# Mutational analysis of a nanobody designed against Hfq

The target was the bacterial RNA-binding protein Hfq, from Pseudomonadota: MSNDKKQNLQDVFLNTVRKNKTALTIFLVNGVKLQGVVTWFDNFCVLLKREGQIQLVYKHAISTIMPSQPVQLFDKDEGEDESAD

The starting binder was a 126-residue nanobody: QVQLQESGGGLVQAGGSLRLSCAASGSILSIYPVGWYRQAPGKEREFVAGIDQDDGTDYADSVKGRFTISRDNAKNTVYLQMNSLKPEDTAVYYCAVLVGILLNGAAFREEYFPYWGQGTQVTVSS

This is the structural model for those sequences.
């Protein structure tokens, strides 16, 4: 049960911040702090873009993903934003 | 804008119980990681209990077995049930929320939590 909830929320969150180009701070398990916008992700990794440079970040290396501003996860049923996925 | 409000604090005798509540507008407390922290006079703020987006919980060693964090998604409220209270539990208790996600069993580090309530006083008399 929690695995299904965890997988769905993570994917919804990542899709939302990628679509909206929300600025993020990513804390890594080793204490490193990264900043940028998610441009792509899959089950294993996230591509983080900052100032024209792209970093591949493995999800198992991430401790926290913190957006710079609150993220609305549930949009209206209609709208161009939902069709852009 | 995220606004949090703690309630349920007060004066209680040692051995007693209190339940703290953390409330927010919207549904943020039903889906995002929430932490409880406390600060006694003259001491640094310390972690007490946390619940992540998958309802995984963690506790400071000093409160394990006595405190329980829980979430009521219908009410968008997070609770801290405090049993077997001791004078050293006297502090201002704060709730905090990460509008984001914790991964890989990350600790509830204070720096991960950008939004904080005003705090509620808990006083445990001997």
């Amino acid at each position: 049960m929690s695995n299904d909830k965890k997988q769905n929320l993570q994917d919804v969150f990542l899709n939302t911040v990628r679509k909206n180009k929300t600025a993020l701070t990513i804390f890594l398990v080793n204490g490193v702090k990264l900043q940028g916008v998610v441009t792509w992700f899959d089950n294993f990794c996230v591509l983080l873009k900052r100032e024209g440079q792209i970093q591949l970040v493995y999800k198992h290396a991430i401790s926290t993903i913190m957006p710079s501003q609150p993220v609305q996860l549930f949009d209206k049923d209609e709208g161009e934003d939902e069709s852009a996925d | 804008q995220v606004q949090l409000q703690e309630s349920g604090g007060g004066l209680v005798q040692a051995g007693g119980s209190l339940r703290l509540s953390c409330a927010a507008s919207g549904s943020i407390l039903s889906i995002y990681p929430v932490g409880w922290y406390r600060q006694a006079p003259g001491k640094e703020r310390e972690f007490v209990a946390g619940i992540d987006q998958d309802d995984g919980t963690d506790y400071a060693d000093s409160v394990k077995g006595r405190f329980t964090i829980s979430r009521d998604n219908a009410k968008n409220t997070v609770y801290l049930q405090m049993n077997s209270l001791k004078p050293e539990d006297t502090a201002v208790y704060y709730c905090a929320v990460l509008v984001g996600i914790l991964l890989n069993g990350a600790a509830f580090r204070e720096e991960y939590f950008p939004y904080w309530g005003q705090g509620t006083q808990v006083t445990v008399s001997s």

The site combined a helical face of Hfq (Leu9, Gln10, Phe13), strand residues (Phe27 and Ser63 to Pro67) and neighbouring loops (Ile62, Pro70, Leu73). The nanobody engaged it mainly through its third complementarity-determining region, CDR3. Numbering is sequential along each chain and follows no antibody scheme.

All structures, and every gain, loss or lack of change described here, were computed rather than measured. Each candidate carried mutations in the nanobody and was compared with the reference, the best design up to that point.

## 1. Asn104→His and Glu111→Ser

Together, Asn104→His and Glu111→Ser greatly reduced predicted binding. In CDR3, Asn104 had hydrogen-bonded to the backbone of target Lys59, His60 and Ile62, whereas Glu111 only grazed target Phe27. A histidine ring may have fitted poorly where the small amide sat, but the candidate had no reliable placement and neither mutation was tested alone.

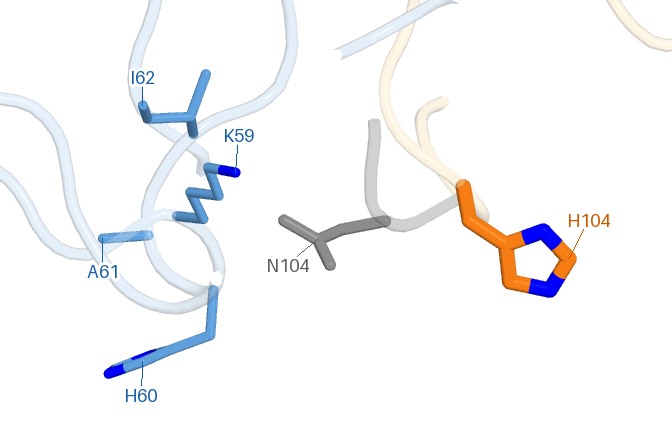
Asn104→His beside target Lys59 to Ile62, with the old side chain gray, the new one orange and target residues blue, as in every close-up. Throughout, dashed lines are the polar contacts of just the one model drawn; a bond that most other predictions lack is treated as absent in the text.

## 2. Tyr112→Glu

The CDR3 mutation Tyr112→Glu was predicted to be deleterious. Tyrosine had rested against target Phe27 and Thr64 and hydrogen-bonded to Ser63. Glutamate kept the Phe27 contact and bonded to Thr64 instead, which in this setting apparently did not compensate for losing the ring's packing and the Ser63 bond.

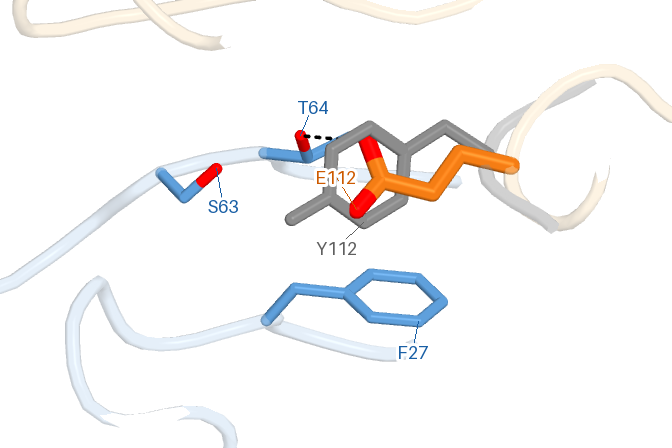
Tyr112→Glu with target Phe27, Ser63 and Thr64.

## 3. Leu103→Phe

Leu103→Phe left predicted binding essentially unchanged. Both residues touched target Ile62 and made a main-chain hydrogen bond with Ser63, and the ring also reached target Gln10, Ser63 and Ile65. However, its CDR3 neighbours Ile101 and Leu102 lost their packing on target Ile65 and Thr64, respectively, so gains and losses may have cancelled.

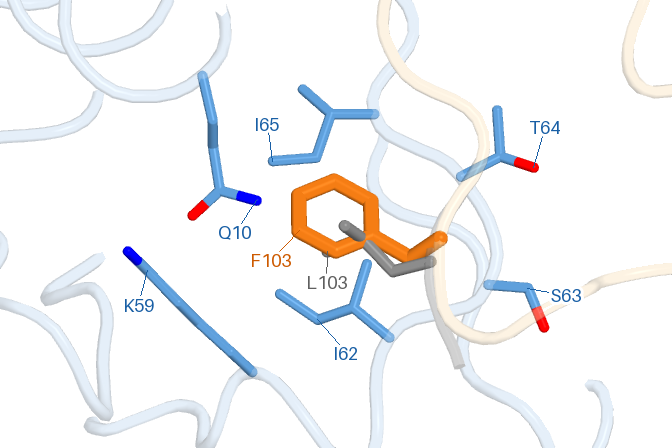
Leu103→Phe among target Gln10, Ile62, Ser63 and Ile65.

## 4. Leu103→Tyr

Leu103→Tyr was predicted to weaken binding. Tyrosine made the same contacts as phenylalanine and added a hydrogen bond to target Gln10. Elsewhere, binder Tyr32 lost its bond to the target Val71 backbone, while binder Val99 and Ile101 lost contact with target Pro70 and Ile65. Accommodating the hydroxyl may have cost more than the new bond returned.

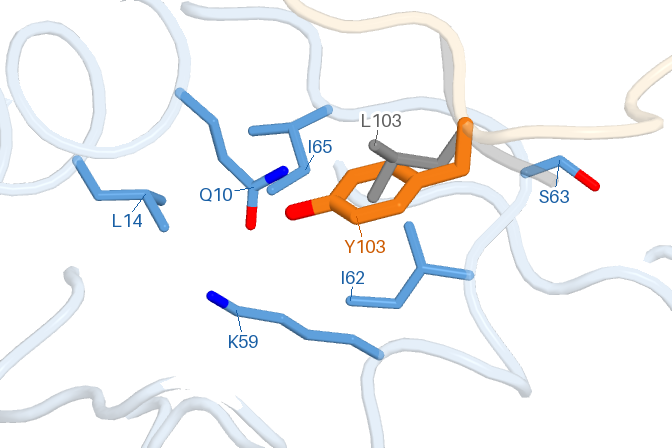
Leu103→Tyr among target Gln10, Ile62, Ser63 and Ile65.

## 5. Ala106→Gln

The calculation disfavored Ala106→Gln. The small CDR3 alanine had lain against target Ser63, and the candidate could not be positioned with confidence. There may have been too little room for a longer side chain.

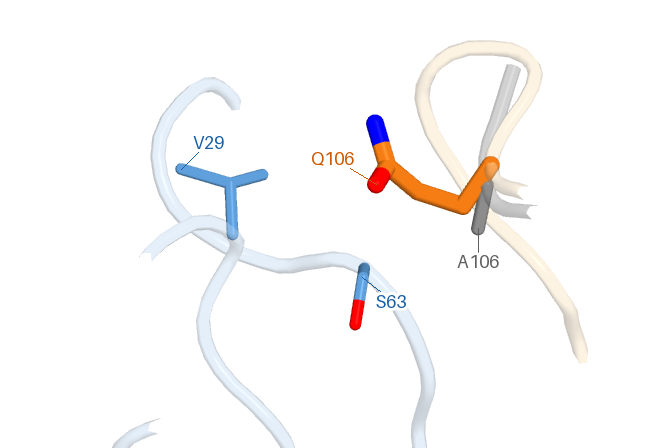
Ala106→Gln near target Val29 and Ser63.

## 6. Val99→Leu

Predicted binding was improved by Val99→Leu, and this candidate became the reference. Both CDR3 side chains leaned on target Pro70, and binder Tyr32 lost its contact with target Phe13. The longer leucine may have covered the nonpolar proline ring better, although no new contact accounted for the gain.

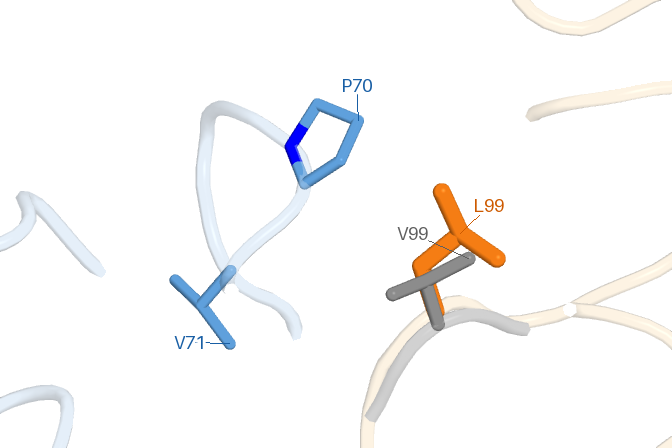
Val99→Leu beside target Pro70 and Val71.

## 7. Pro114→Met and Tyr115→Met

Combining Pro114→Met with Tyr115→Met was predicted to be harmful. At the end of CDR3, Pro114 had sat against target Met66, whereas its replacement met Pro67. Tyr115 had brushed target Ser68 and Pro70, and Met115 made no lasting contact. Losing the Met66 packing or proline's rigidity could have contributed, but the mutations were not separated.

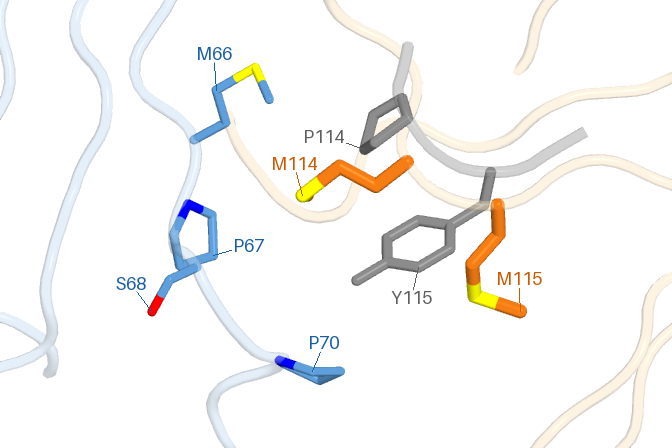
Pro114→Met and Tyr115→Met near target Met66, Pro67, Ser68 and Pro70.

## 8. Ile101→Met

Ile101→Met was predicted to be neutral. Methionine preserved this CDR3 position's packing on target Gln10 and Phe13 and its main-chain bond with Ile65, and additionally reached Leu9. The helical face seemed to accept either aliphatic side chain, and the reference kept isoleucine.

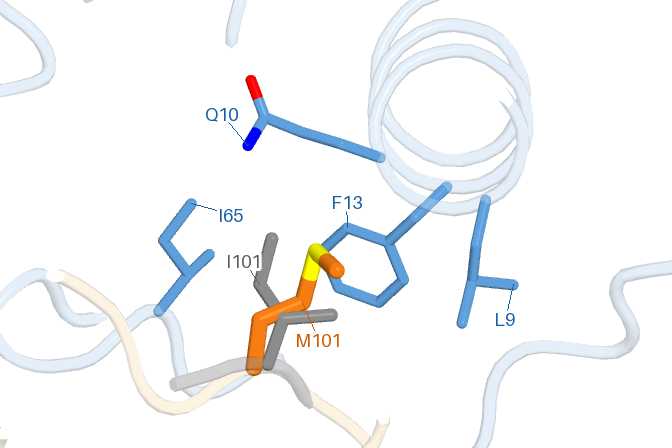
Ile101→Met with target Leu9, Gln10, Phe13 and Ile65.

## 9. Tyr112→Phe

Tyr112→Phe was predicted to be harmless but brought no advantage. Both rings lay against target Phe27 and Thr64. Tyrosine made no hydrogen bond to target Ser63 in the model of this reference, which may explain why its hydroxyl was dispensable.

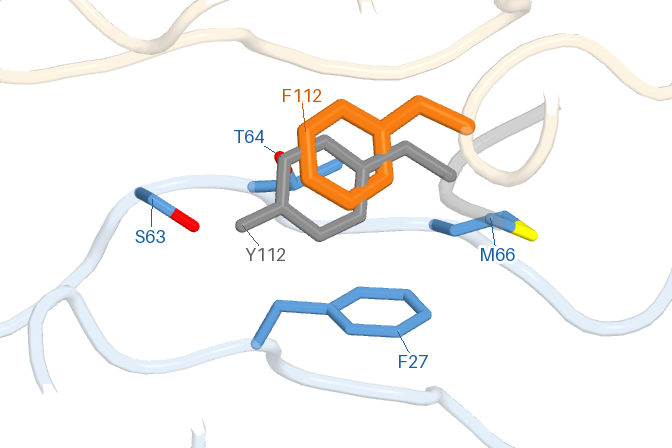
Tyr112→Phe with target Phe27, Ser63, Thr64 and Met66.

## 10. Gln53→Met and Leu103→Ile

With Gln53→Met and Leu103→Ile, predicted binding was reduced. Position 53 in CDR2 stayed against target Leu9, while Ile103 kept leucine's contacts and added target Ile65. Target Lys6 gained a salt bridge with binder Asp52 and a hydrogen bond with the binder Leu102 backbone, but binder Glu111 left target Phe27. These mostly added contacts did not explain the decline, and neither mutation could be singled out.

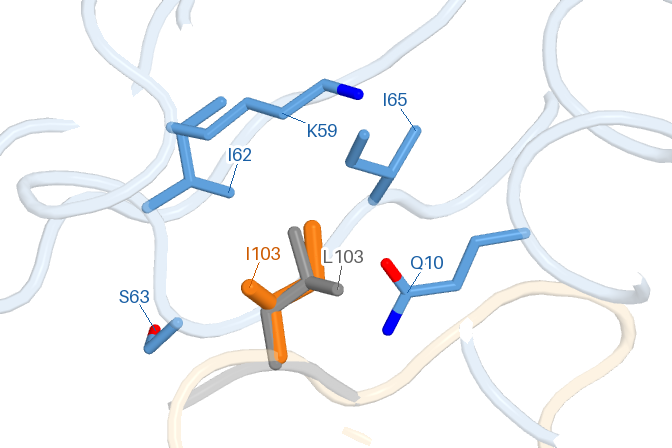
Leu103→Ile among target Gln10, Ile62, Ser63 and Ile65.

## 11. Asp58→Lys

Asp58→Lys was predicted to strengthen binding and joined Leu99 in the reference. Neither residue at this CDR2 position made persistent contact with Hfq, so contacts offered no explanation. The charge reversal might have acted through long-range electrostatics or through the nanobody's own structure.

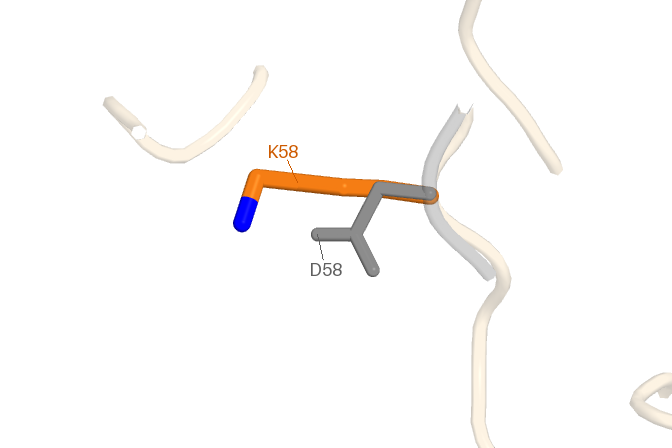
Asp58→Lys, with no target residue near enough to be drawn.

## 12. Ile101→Phe and Leu103→Pro

Ile101→Phe together with Leu103→Pro was strongly disfavored by the calculation. The original residues had touched target Gln10 and Ile62 and paired their backbones with target Ile65 and Ser63. Proline lacks an amide hydrogen and restricts the backbone, so it could have disrupted this pairing. No dependable binding arrangement emerged, and the phenylalanine may also have contributed.

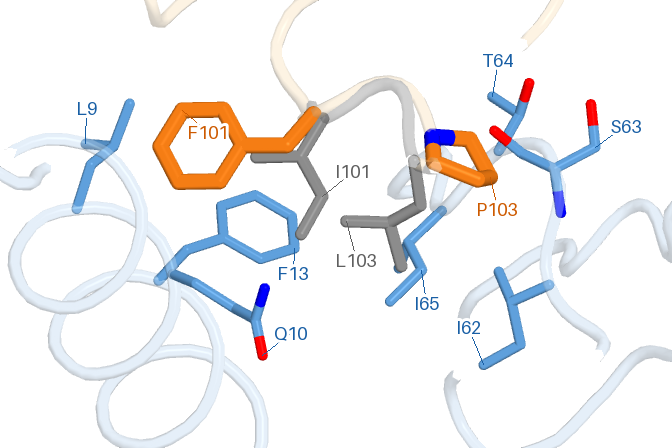
Ile101→Phe and Leu103→Pro laid onto the earlier design's pose, near target Gln10, Phe13 and Ile62 to Ile65.

## 13. Leu102→Ala and Tyr112→Glu

Leu102→Ala with Tyr112→Glu greatly improved predicted binding, and both entered the reference. Leu102 had pressed against target Thr64, which alanine only skimmed. Glu112 retained tyrosine's packing on target Phe27 and Thr64, and hydrogen-bonded to both Ser63 and Thr64, where tyrosine in the preceding reference had bonded only to Ser63.

Other CDR3 contacts shifted too. Ile101 reached target Leu14, the Ala107 backbone bonded to target Ser63, and Arg109 bonded to the target Leu28 backbone, while Asn104 released target Lys59 and His60.

The same glutamate had been disfavored in candidate 2. Trimming Leu102 may have made room for the carboxylate to engage both target hydroxyls, although Leu99 and Lys58 had also been introduced since then, and Ala102 was never tested as a single mutation.

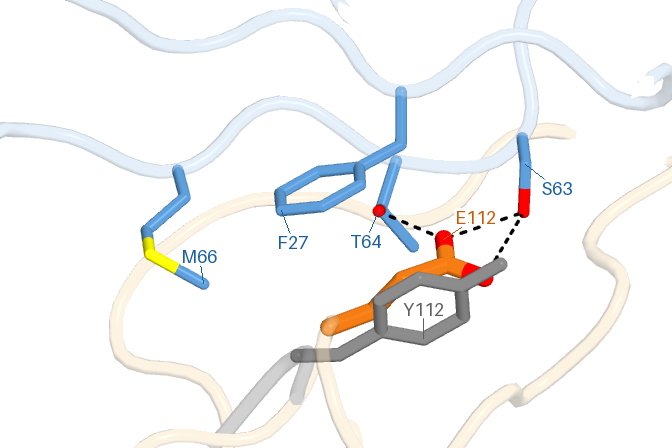
Tyr112→Glu with target Phe27, Ser63, Thr64 and Met66.

## 14. Ser30→Gly

Predicted binding was about the same after Ser30→Gly. Neither residue at this CDR1 position engaged Hfq steadily, consistent with the side chain mattering little. Serine was retained.

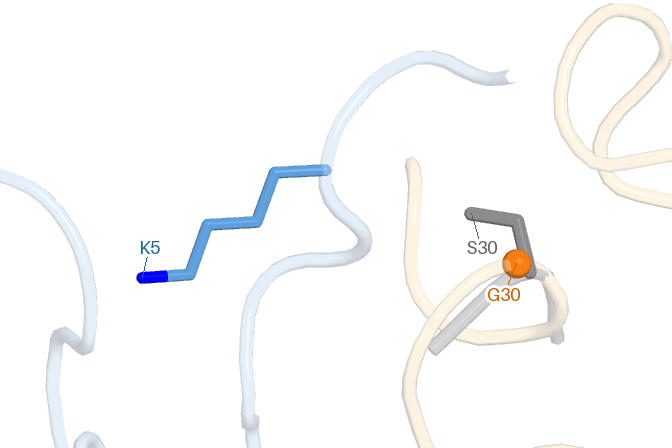
Ser30→Gly near target Lys5.

## 15. Gly100→Trp and Phe108→Tyr

The pair Gly100→Trp and Phe108→Tyr was predicted to be highly deleterious. Within CDR3, Gly100 had lightly touched target Phe13, Ile65 and Pro67, and Phe108 had just reached target Ser63. A bulky indole so close to the target strand could have crowded the loop, but the candidate lacked a trustworthy pose and neither mutation was isolated.

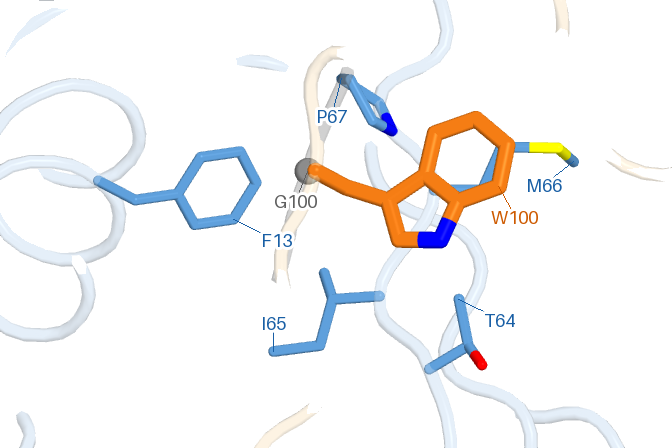
Gly100→Trp near target Phe13 and Thr64 to Pro67.

## 16. Glu112→Phe

Glu112→Phe was predicted to weaken binding severely. The ring still covered target Phe27 and Thr64 but could not hydrogen-bond to Ser63 or Thr64. Binder Ala107 lost its bond to target Ser63, and binder Arg109 lost those to target Leu28 and Val29, while binder Asn104 returned to target Lys59 and His60. This reversed much of the shift in candidate 13, suggesting that glutamate sustained the new arrangement and that Ala102 alone was insufficient.

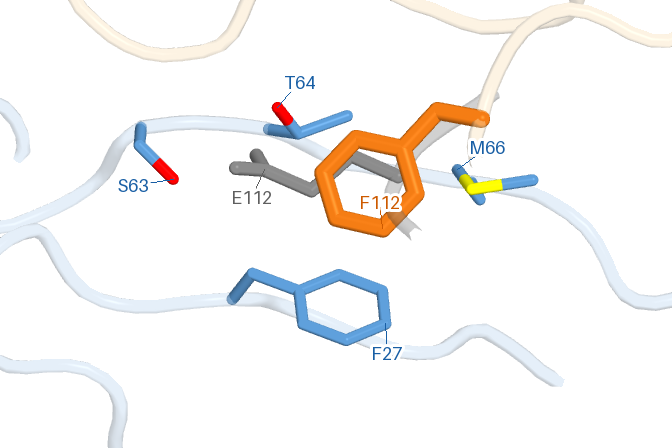
Glu112→Phe with target Phe27, Ser63, Thr64 and Met66.

## 17. Arg109→Tyr

Arg109→Tyr reduced predicted binding. The CDR3 arginine had hydrogen-bonded to the backbone of target Leu28 and Val29. Tyrosine kept only the Val29 bond and settled against target Gly31. A guanidinium group can donate to neighbouring carbonyls at once, which probably suited this stretch better than a hydroxyl.

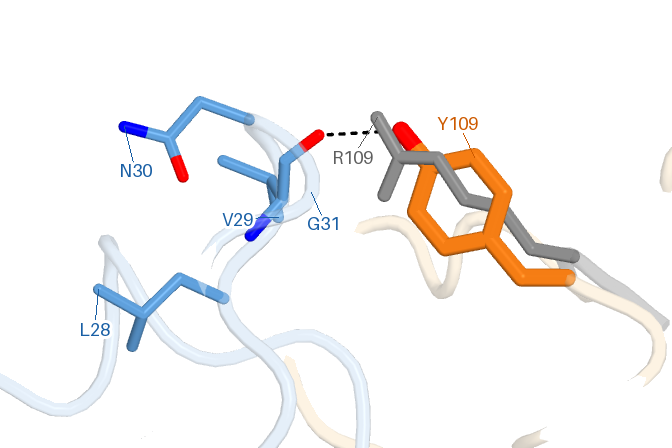
Arg109→Tyr beside target Leu28 to Gly31.

## 18. Tyr32→Lys

The calculation found Tyr32→Lys roughly neutral, and the reference stood. The CDR1 tyrosine had rested on target Leu73, whereas lysine made only glancing contact with Leu73 and Val71. Binder Asp54 gained packing on target Leu9 and a hydrogen bond to the target Gln10 backbone, possibly offsetting the loss.

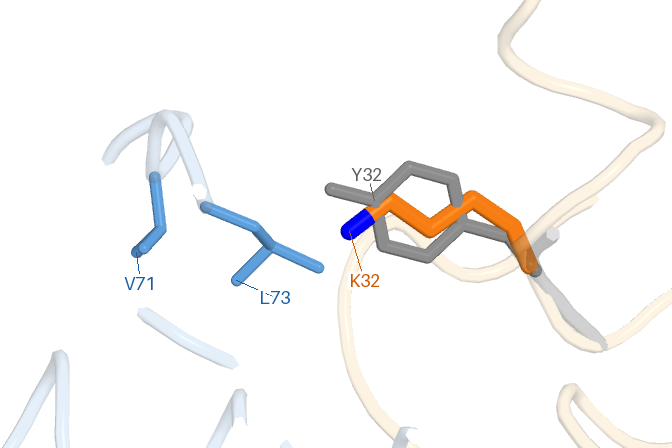
Tyr32→Lys near target Val71 and Leu73.

## The resulting design

The best design overall was candidate 13: QVQLQESGGGLVQAGGSLRLSCAASGSILSIYPVGWYRQAPGKEREFVAGIDQDDGTKYADSVKGRFTISRDNAKNTVYLQMNSLKPEDTAVYYCAVLLGIALNGAAFREEEFPYWGQGTQVTVSS

It carried Asp58→Lys, Val99→Leu, Leu102→Ala and Tyr112→Glu. Its predicted binding was greatly improved over the start, and its interface, which included a salt bridge from binder Glu111 to target Lys33, was modelled with confidence.

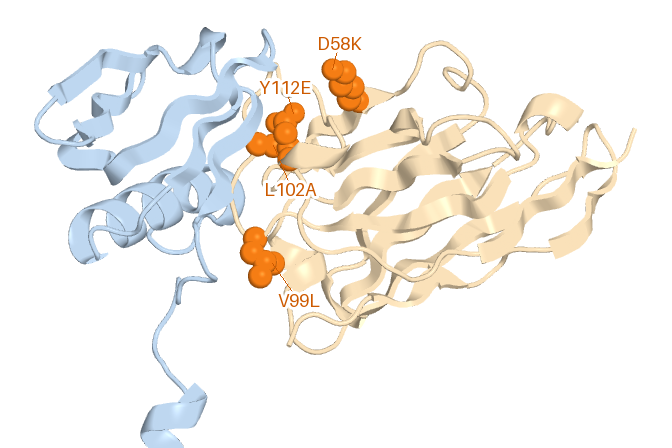
The final complex, with Hfq pale blue, the nanobody pale orange and side chains differing from the start as orange spheres.

## What Hfq required of a binder

The predictions favored a CDR3 laid along the target strand, with binder positions 101 and 103 bonded through their main chains to target Ile65 and Ser63. Nonpolar side chains suited both: isoleucine or methionine at 101, facing target Gln10 and Phe13, and leucine or phenylalanine at 103, facing target Ile62. Binder Leu98 and Pro114 covered target Met66, and leucine was preferred to valine at 99, against target Pro70.

Polar recognition centred on target Ser63 and Thr64, where binder Glu112 was strongly favored in the design carrying Ala102, though disfavored in the starting sequence. The calculations also preferred arginine at 109, for the target Leu28 and Val29 backbone, a small residue at 106 and, for unclear reasons, lysine at 58. Binder positions 30 and 32 tolerated the mutations tried.

The predictions argued against tyrosine at 103 or 109, glutamine at 106 and exchanging the established Glu112 for an aromatic ring. Trp100, Pro103 and His104 also warranted caution, although each was disfavored only as part of a pair. Throughout, an extra contact was a poor guide to predicted binding unless the rest of the interface was considered with it.